A helical minibinder against a Brassica F-box associated domain-containing protein

The binder covers a largely hydrophobic surface on an F-box associated domain-containing protein from Brassica. Strands bearing aromatic and aliphatic side chains make up most of this surface, with the N-terminal loop and a short helix alongside. All complexes described here are computed models, and the binding outcomes drawn from them are predictions, not measurements.

Target sequence: MLISKRCVNECVVDDVLYSHDRVMNTLRAYDPNQKSWRVVEGVEELLARTICSDWSYTVRYGGNLALLFRRPGEIWCAEISLERRLGGEIWGKLSGVIRF

Starting binder, 94 residues: MEKRYKKLKKEVKKAYKYYKNKVSSSFIEIIFDHFRYLLDKMEKYIKKAKNAKSKKDKKKYEELLKILLDLVESFFENFEKYLEREEKEKEKNN

The predicted pose of the binder on its target:
Amino acid sequence: MLISKRCVNECVVDDVLYSHDRVMNTLRAYDPNQKSWRVVEGVEELLARTICSDWSYTVRYGGNLALLFRRPGEIWCAEISLERRLGGEIWGKLSGVIRF
Amino acid sequence: MEKRYKKLKKEVKKAYKYYKNKVSSSFIEIIFDHFRYLLDKMEKYIKKAKNAKSKKDKKKYEELLKILLDLVESFFENFEKYLEREEKEKEKNN
């Protein structure tokens, strides 16, 4: 059963609301001026690793976004730094992975 | 760090006892099961740090425990806010 409630898939980083859409498997950032969501670029391969997890959590961590999710025998924490580029794109970069 | 772990464990248990009959949802049961799973991982790191044969290994497990505590405390705080909102919505509908 996929967990899709806002309390586990959303967080705010630097006043921007981010959401991990577990159905489409995208990370999205809300643009209040356009009242619409933009897809965060650059994290597609990381998000592909979350598909088989029965849960994942999106949390703020150290000024960045962290995805907590399960892999066989371990818990992954993937830290994502976020950058707004010219043209309004938001890019994510995997800055570290810790396995528990 | 063991004190932080014990405090978090008590808070999770207290929250479950309080909310389990006030907010009915299989989602809540699943999330509390996941908190128990995460607390079990923390306990394992505490034991690994206590049983470490070198200072390097002990420091490694303590650092991993601190990171996991930081993340799970943040997640639990967010979940408690959700539970408070769900309780208020249930009271409105009564």
């Amino acid at each position: 059963m996929l967990i899709s409630k806002r309390c586990v898939n959303e967080c705010v980083v630097d006043d921007v609301l981010y959401s991990h859409d577990r159905v489409m498997n995208t990370l999205r950032a809300y643009d209040p001026n356009q009242k619409s969501w933009r897809v965060v670029e650059g994290v597609e391969e990381l998000l592909a690793r979350t598909i088989c997890s029965d849960w994942s959590y999106t949390v703020r961590y150290g000024g960045n976004l962290a995805l907590l999710f399960r892999r066989p025998g371990e818990i992954w924490c993937a830290e994502i730094s976020l950058e707004r580029r010219l043209g309004g794109e938001i890019w994510g970069k995997l800055s570290g992975v810790i396995r528990f | 760090m063991e004190k932080r772990y014990k405090k978090l464990k008590k808070e999770v248990k207290k929250a479950y006892k309080y909310y389990k009959n006030k907010v009915s949802s299989s989602f809540i049961e699943i999330i509390f099961d996941h908190f128990r799973y995460l607390l079990d991982k923390m306990e394992k790191y505490i034991k690994k740090a206590k049983n470490a044969k070198s200072k390097k290994d002990k420091k490694k497990y303590e650092e991993l425990l601190k990171i996991l505590l930081d993340l799970v405390e943040s997640f639990f705080e967010n979940f408690e806010k959700y539970l408070e909102r769900e309780e208020k919505e249930k009271e409105k509908n009564n």

The starting binder meets the target with helices 2 and 3. On helix 2, F27, I30 and I31 cover the target's N-terminal segment, H34 lies against target W55 and hydrogen-bonds to target Y57, and Y37, L38 and K41 gather around target I75. Binder Y45, L64, I67, L68 and L71 surround target F100. Farther along helix 3, F75 touches target V8 and Y57, while binder N78, F79 and Y82 meet target C7. This design is the first running best.

1. On this prediction, F27M with Y45W would make binding weaker. In the starting design, these helix 2 positions hold separate patches: F27 rests on target I3, K5 and C7, and binder Y45 on target F100. The candidate cannot be placed reliably on the target, so no new contacts are available to explain the loss or assign it to either swap. The starting design stays.

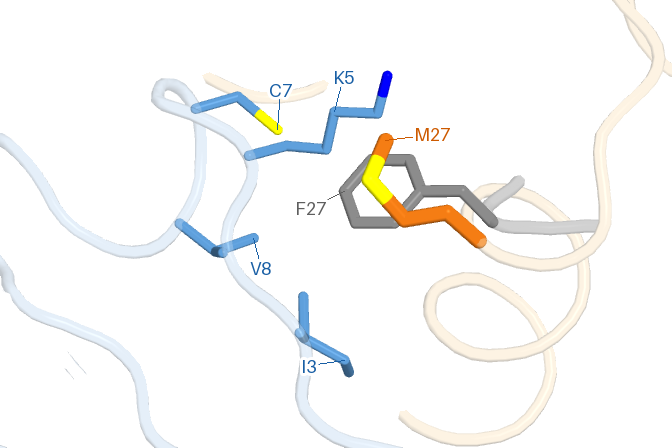
Binder swap F27M, laid onto the earlier design's pose, with the old side chain in gray, the new one in orange and target I3, K5, C7 and V8 in blue. These views use one predicted model apiece and draw its polar contacts as dashes; the discussion ignores those that don't recur across predictions.

2. The predicted consequence of L64H with Y82F is roughly preserved binding. Both lie on helix 3. Histidine keeps the leucine's contact with target F100, and phenylalanine stays on target C7 while also reaching target I3. Elsewhere, binder K41 gains a hydrogen bond to the target F100 backbone, and some helix 2 contacts with the target's N-terminal segment disappear. The gains and losses may offset one another, and neither swap is kept.

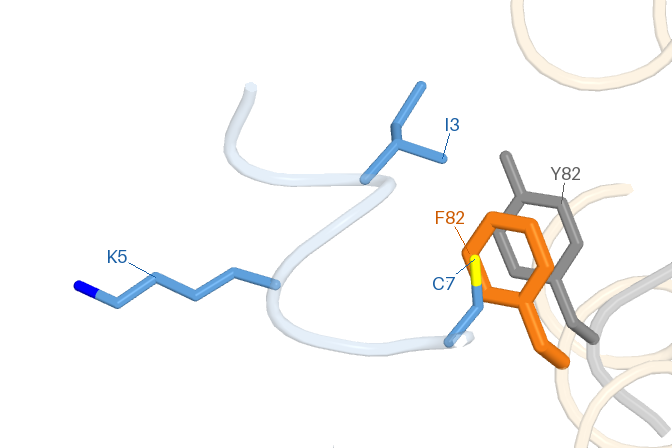
Binder swap Y82F with target I3, K5 and C7.

3. Per the model, L64K probably boosts affinity for the target by a large margin. The leucine touches only target F100, whereas lysine lies along target I98 and F100 and hydrogen-bonds to the backbone of target R99. Lysine plausibly suits this site because its hydrocarbon stem preserves the packing while its amine reaches a backbone carbonyl. This candidate becomes the running best.

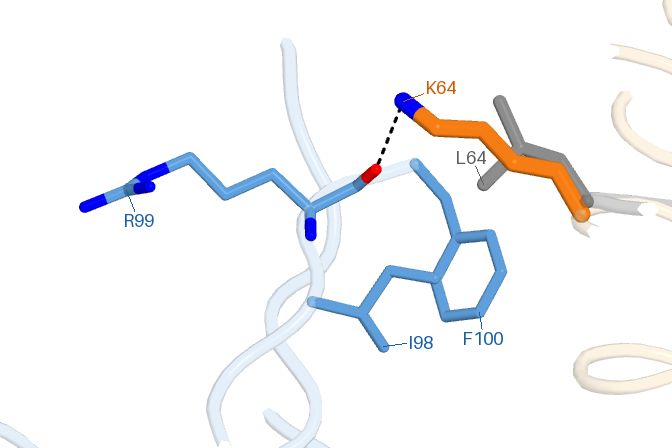
Binder swap L64K with target I98, R99 and F100.

4. The candidate carrying S74N and E77K is predicted to be affinity-lowering. On helix 3, asparagine retains the serine's hydrogen bond to the backbone of target R60. Binder E77 only grazes that arginine, and the lysine replacing it finds no lasting partner. A positive charge in place of a negative one near arginine may be unfavorable, although the two swaps are not tested apart. Both are dropped.

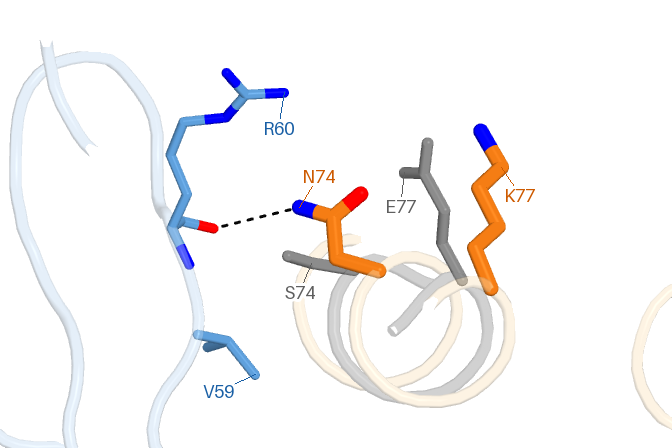
Binder swaps S74N and E77K with target V59 and R60.

5. On this prediction, F27E with L71W would make binding much weaker. Binder position 27 leaves target V8 for target K5, trading a hydrophobic contact for packing without a salt bridge. On helix 3, L71 fits among target Y61, C77 and F100, whereas tryptophan touches target L68 and C77 and loses both aromatic partners. The indole may be too bulky here, but the glutamate could share the cost. The running best is unchanged.

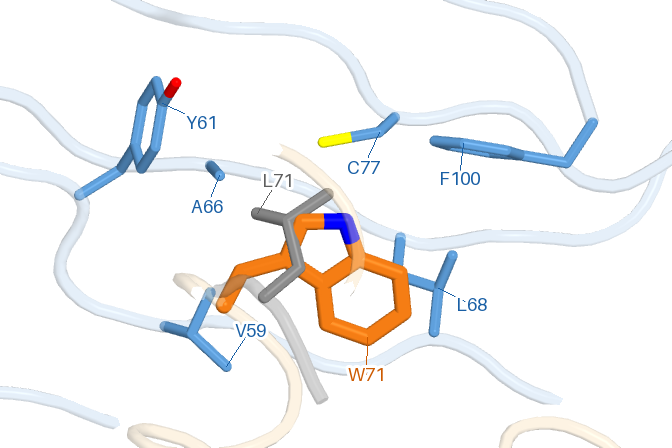
Binder swap L71W with target V59, Y61, A66, L68, C77 and F100.

6. The computed consequence of I67T is binding of about the same strength. Threonine sits against target I98 and F100, as isoleucine does. Both side chains branch at the beta carbon, which may let the smaller, more polar one serve equally well at this helix 3 position. The swap is not carried forward.

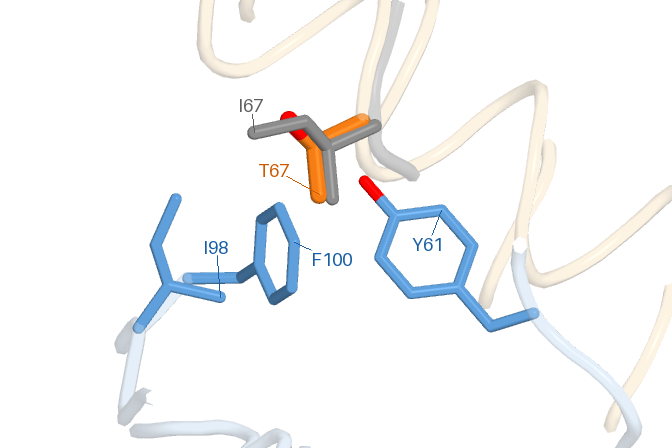
Binder swap I67T with target Y61, I98 and F100.

7. Per the model, Y37F probably lowers affinity for the target. The helix 2 tyrosine spans target W55, R70 and I75, while phenylalanine keeps only target I75. Since the swap removes just the hydroxyl, that group appears to extend or orient the ring toward the tryptophan and arginine, although no hydrogen bond is seen. Binder Y37 stays.

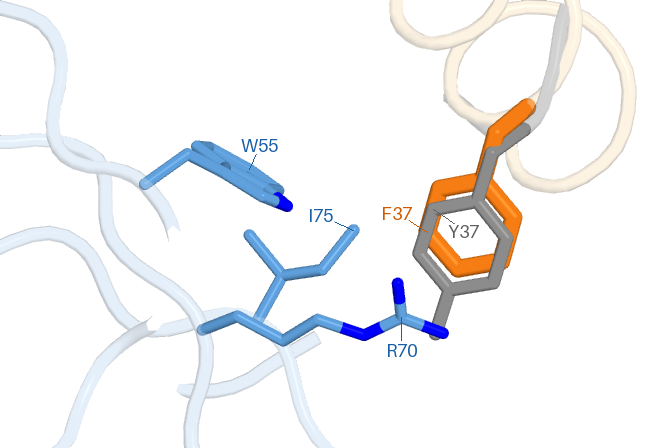
Binder swap Y37F with target W55, R70 and I75.

8. The pairing of L38I and F75L is modelled as affinity-enhancing. On helix 2, position 38 moves from target L68 to target W55 and I75. On helix 3, the smaller L75 keeps target Y57 but gives up target V8 and V59. Binder K41 also gains a hydrogen bond to the target G73 backbone and a contact with target F100. The reshaped side chains may let helix 2 settle better against the strands, though neither swap can be credited alone. Both enter the running best.

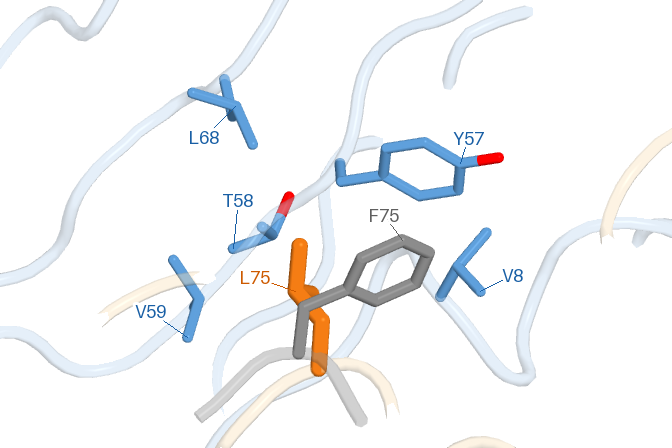
Binder swap F75L with target V8, Y57, T58, V59 and L68.

9. On this prediction, I31F would make little difference to binding. The larger side chain on helix 2 keeps the contact with target Y57 and adds target V8, and binder L71, S74 and Y82 also pick up interactions. The contacts do not explain why these additions bring no clear benefit. The running best retains I31.

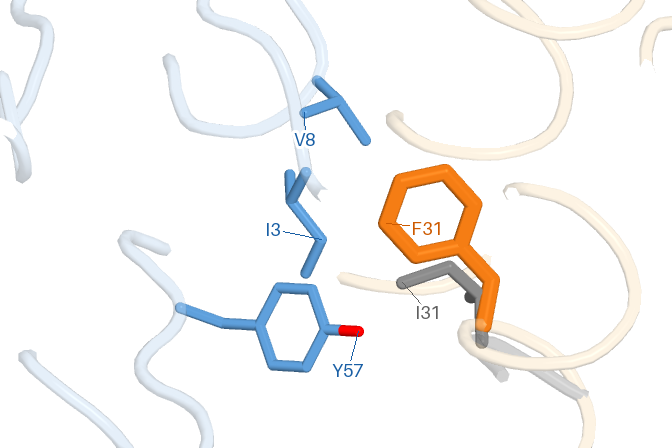
Binder swap I31F with target I3, V8 and Y57.

10. The expected consequence of L68Y with Y82W is greatly weakened binding. Tyrosine at binder position 68 keeps target F100 and adds target C77, while tryptophan at position 82 stays on target C7. However, binder K64 loses its hydrogen bond to the target R99 backbone, and binder I67 comes off target F100. The tyrosine may be crowding its helix 3 neighbors, although a cost from the tryptophan cannot be excluded. Neither swap is kept.

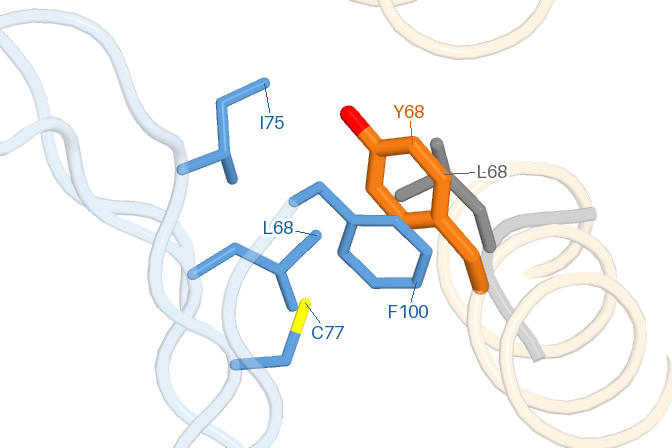
Binder swap L68Y with target L68, I75, C77 and F100.

11. Per the model, F27W with K41S probably leaves affinity about where it is. Binder position 27 shifts from target K5 and C7 to target M1. Serine gives up the lysine's hydrogen bonds to the backbone of target G73 and F100, and only brushes target I75. Either those bonds contribute little or the tryptophan compensates, and the contacts do not settle which. The running best stands.

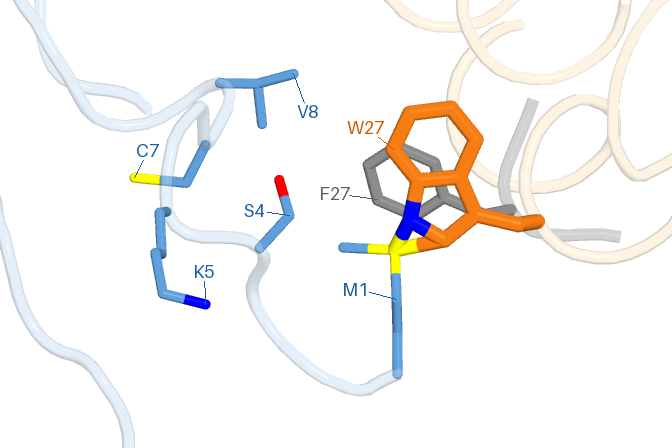
Binder swap F27W with target M1, S4, K5, C7 and V8.

12. The candidate with F27Y and K90L is predicted to be broadly affinity-preserving. Tyrosine lies against target R6 instead of target K5 and C7, and binder position 90, late in helix 3, has no persistent partner as either residue. Together with candidate 11, this suggests that the target's N-terminal segment accommodates different aromatic rings in different placements. Both swaps are set aside.

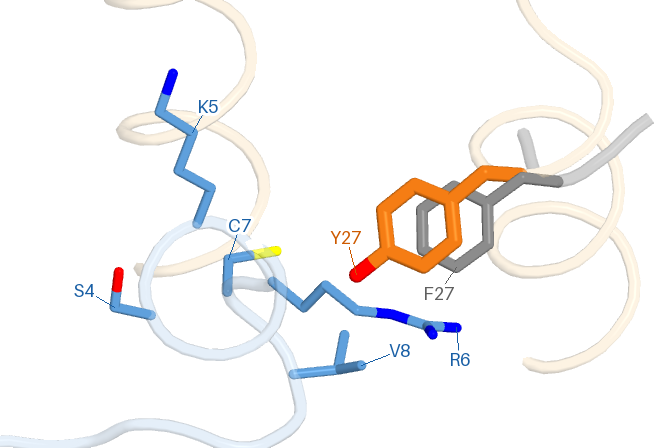
Binder swap F27Y with target S4, K5, R6, C7 and V8.

13. On this prediction, K64E with L71F would make binding far weaker. Glutamate lies along target I98 and F100 but cannot donate the lysine's hydrogen bond to the target R99 backbone. Phenylalanine keeps target Y61 and C77 and adds target V59 and A66, while binder K41 and I67 lose touch with target F100. The missing donor would fit candidate 3, and excess bulk at position 71 would fit candidate 5, so either or both may be responsible. Neither swap is adopted.

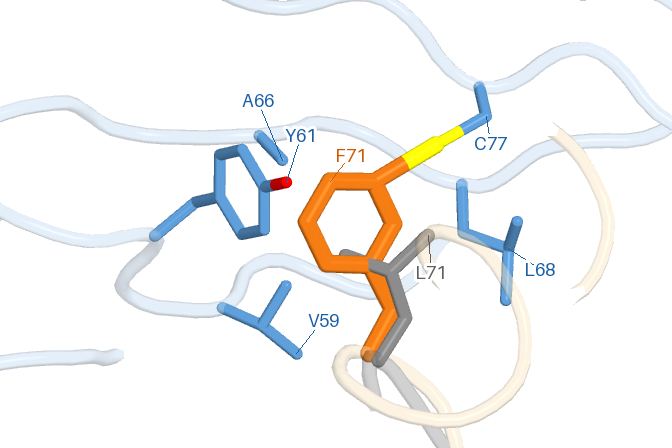
Binder swap L71F with target V59, Y61, A66, L68 and C77.

14. The modelled consequence of I31L with I38Q is sharply weakened binding. In the running best, I31 touches target Y57, and binder I38 touches target W55 and I75. The candidate yields no dependable binding arrangement, so its contacts are unknown. Because position 31 tolerates phenylalanine, the likelier cause is a polar amide at the hydrophobic site of position 38, though that swap is not isolated. Both isoleucines stay.

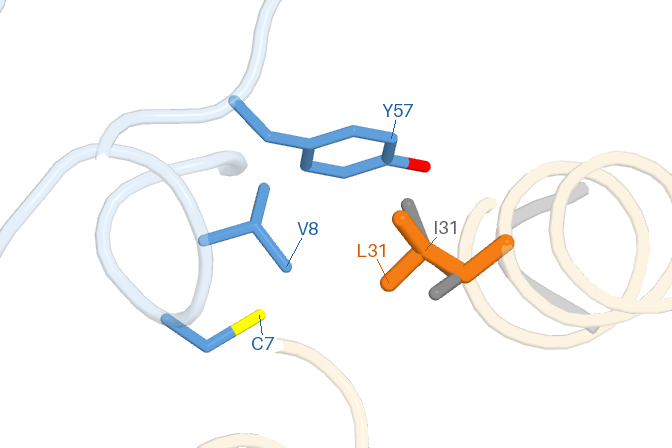
Binder swap I31L, laid onto the earlier design's pose, with target C7, V8 and Y57.

15. Per the model, I31V probably has little effect on affinity. Where isoleucine rests on target Y57, the shorter valine only skims target V8 and Y57, and binder F27 gains a contact with target V8. With both a larger and a smaller hydrophobic residue tolerated, position 31 seems not to require an exact fit. The running best is retained.

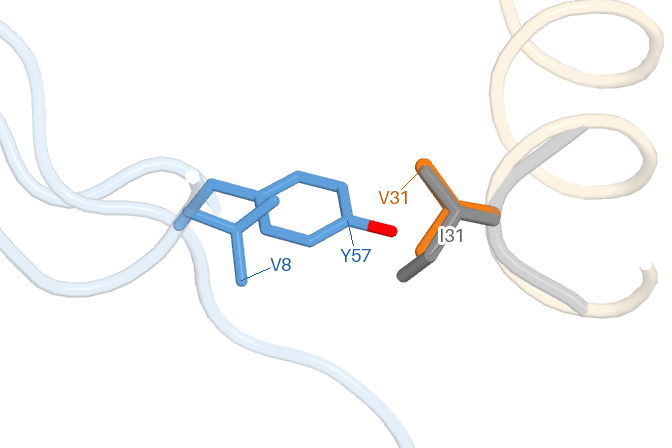
Binder swap I31V with target V8 and Y57.

16. The combination of F79Q and R85Y is computed to be affinity-enhancing. On helix 3, F79 makes only glancing contact with target C7, and binder R85 has no stable partner. In the candidate, the binder shifts on the target: glutamine meets target L2, and tyrosine lies across target V12, D15 and L17. Binder Y19, on helix 1, and binder F35 now reach target I3, with Y19 hydrogen-bonding to its backbone, while binder Y82 leaves target C7. The gain plausibly comes from this wider footprint, with the new tyrosine suiting a partly hydrophobic, partly polar patch, but the effects of the two swaps and the shift cannot be separated. Both swaps join the running best.

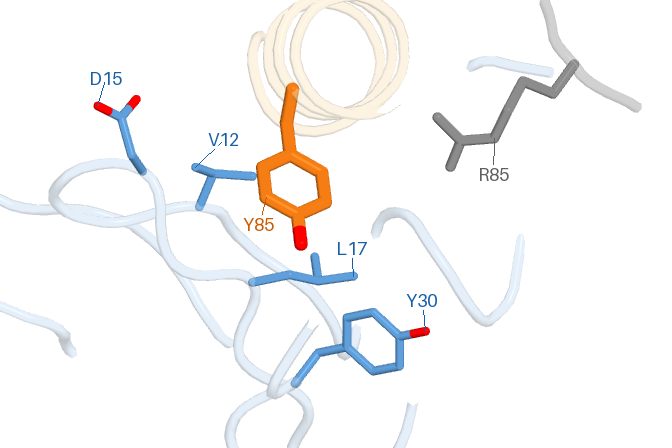
Binder swap R85Y, with the earlier binder laid onto the candidate's pose, beside target V12, D15, L17 and Y30.

17. On this prediction, S24K with E29R would leave binding much the same. Binder position 24 lies in a loop and position 29 on helix 2, and neither engages the target steadily before or after. The added positive charge is presumably too remote to matter, and the swaps are not kept.

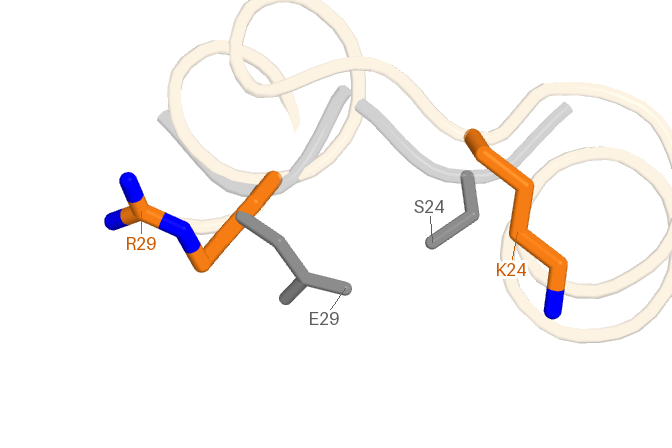
Binder swaps S24K and E29R, with no target residue close enough to be drawn.

The best design overall is candidate 16, which carries L38I, L64K, F75L, F79Q and R85Y. It is predicted to bind far better than the starting design, and its interface is modelled with confidence.

Final sequence: MEKRYKKLKKEVKKAYKYYKNKVSSSFIEIIFDHFRYILDKMEKYIKKAKNAKSKKDKKKYEEKLKILLDLVESLFENQEKYLEYEEKEKEKNN

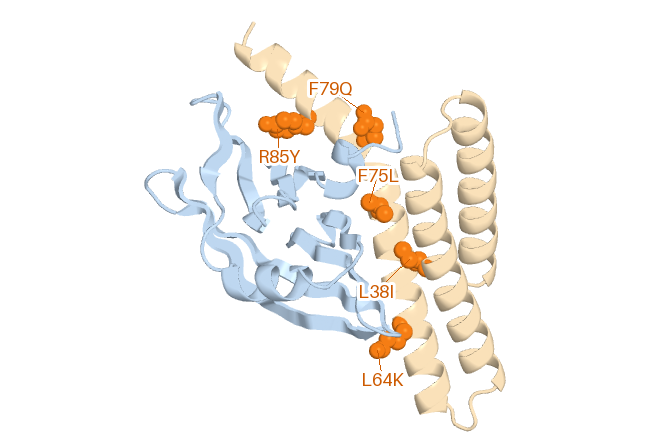
The whole final complex, with the target in pale blue, the binder in pale orange and the side chains that differ from the start as orange spheres.

Against this target, the predictions favor a hydrophobic center of moderately sized side chains, bordered by residues that combine packing with a polar tip. The clearest preferences, each shown by a single swap, are lysine at binder position 64, which reaches the target R99 backbone beside target F100, and tyrosine at position 37, which spans target W55, R70 and I75. In the center, the favored binder has leucines at 68 and 71 around target F100, and I38 paired with L75 over target W55, I75 and Y57. Binder Q79 and Y85 are also favored as a pair, extending coverage to target L2, V12, D15 and L17. The final model adds hydrogen bonds from binder H34, S74 and N78, and salt bridges from binder E77 to target R60 and from binder K88 to target D15, none of them tested alone.

The predictions leave room for other aromatics at binder position 27, valine or phenylalanine at 31, and threonine at 67. On the less direct evidence of paired swaps, they disfavor bulky aromatics at 68 and 71, an acidic residue at 64, a polar residue at 38, and a positive charge at 77 beside target R60.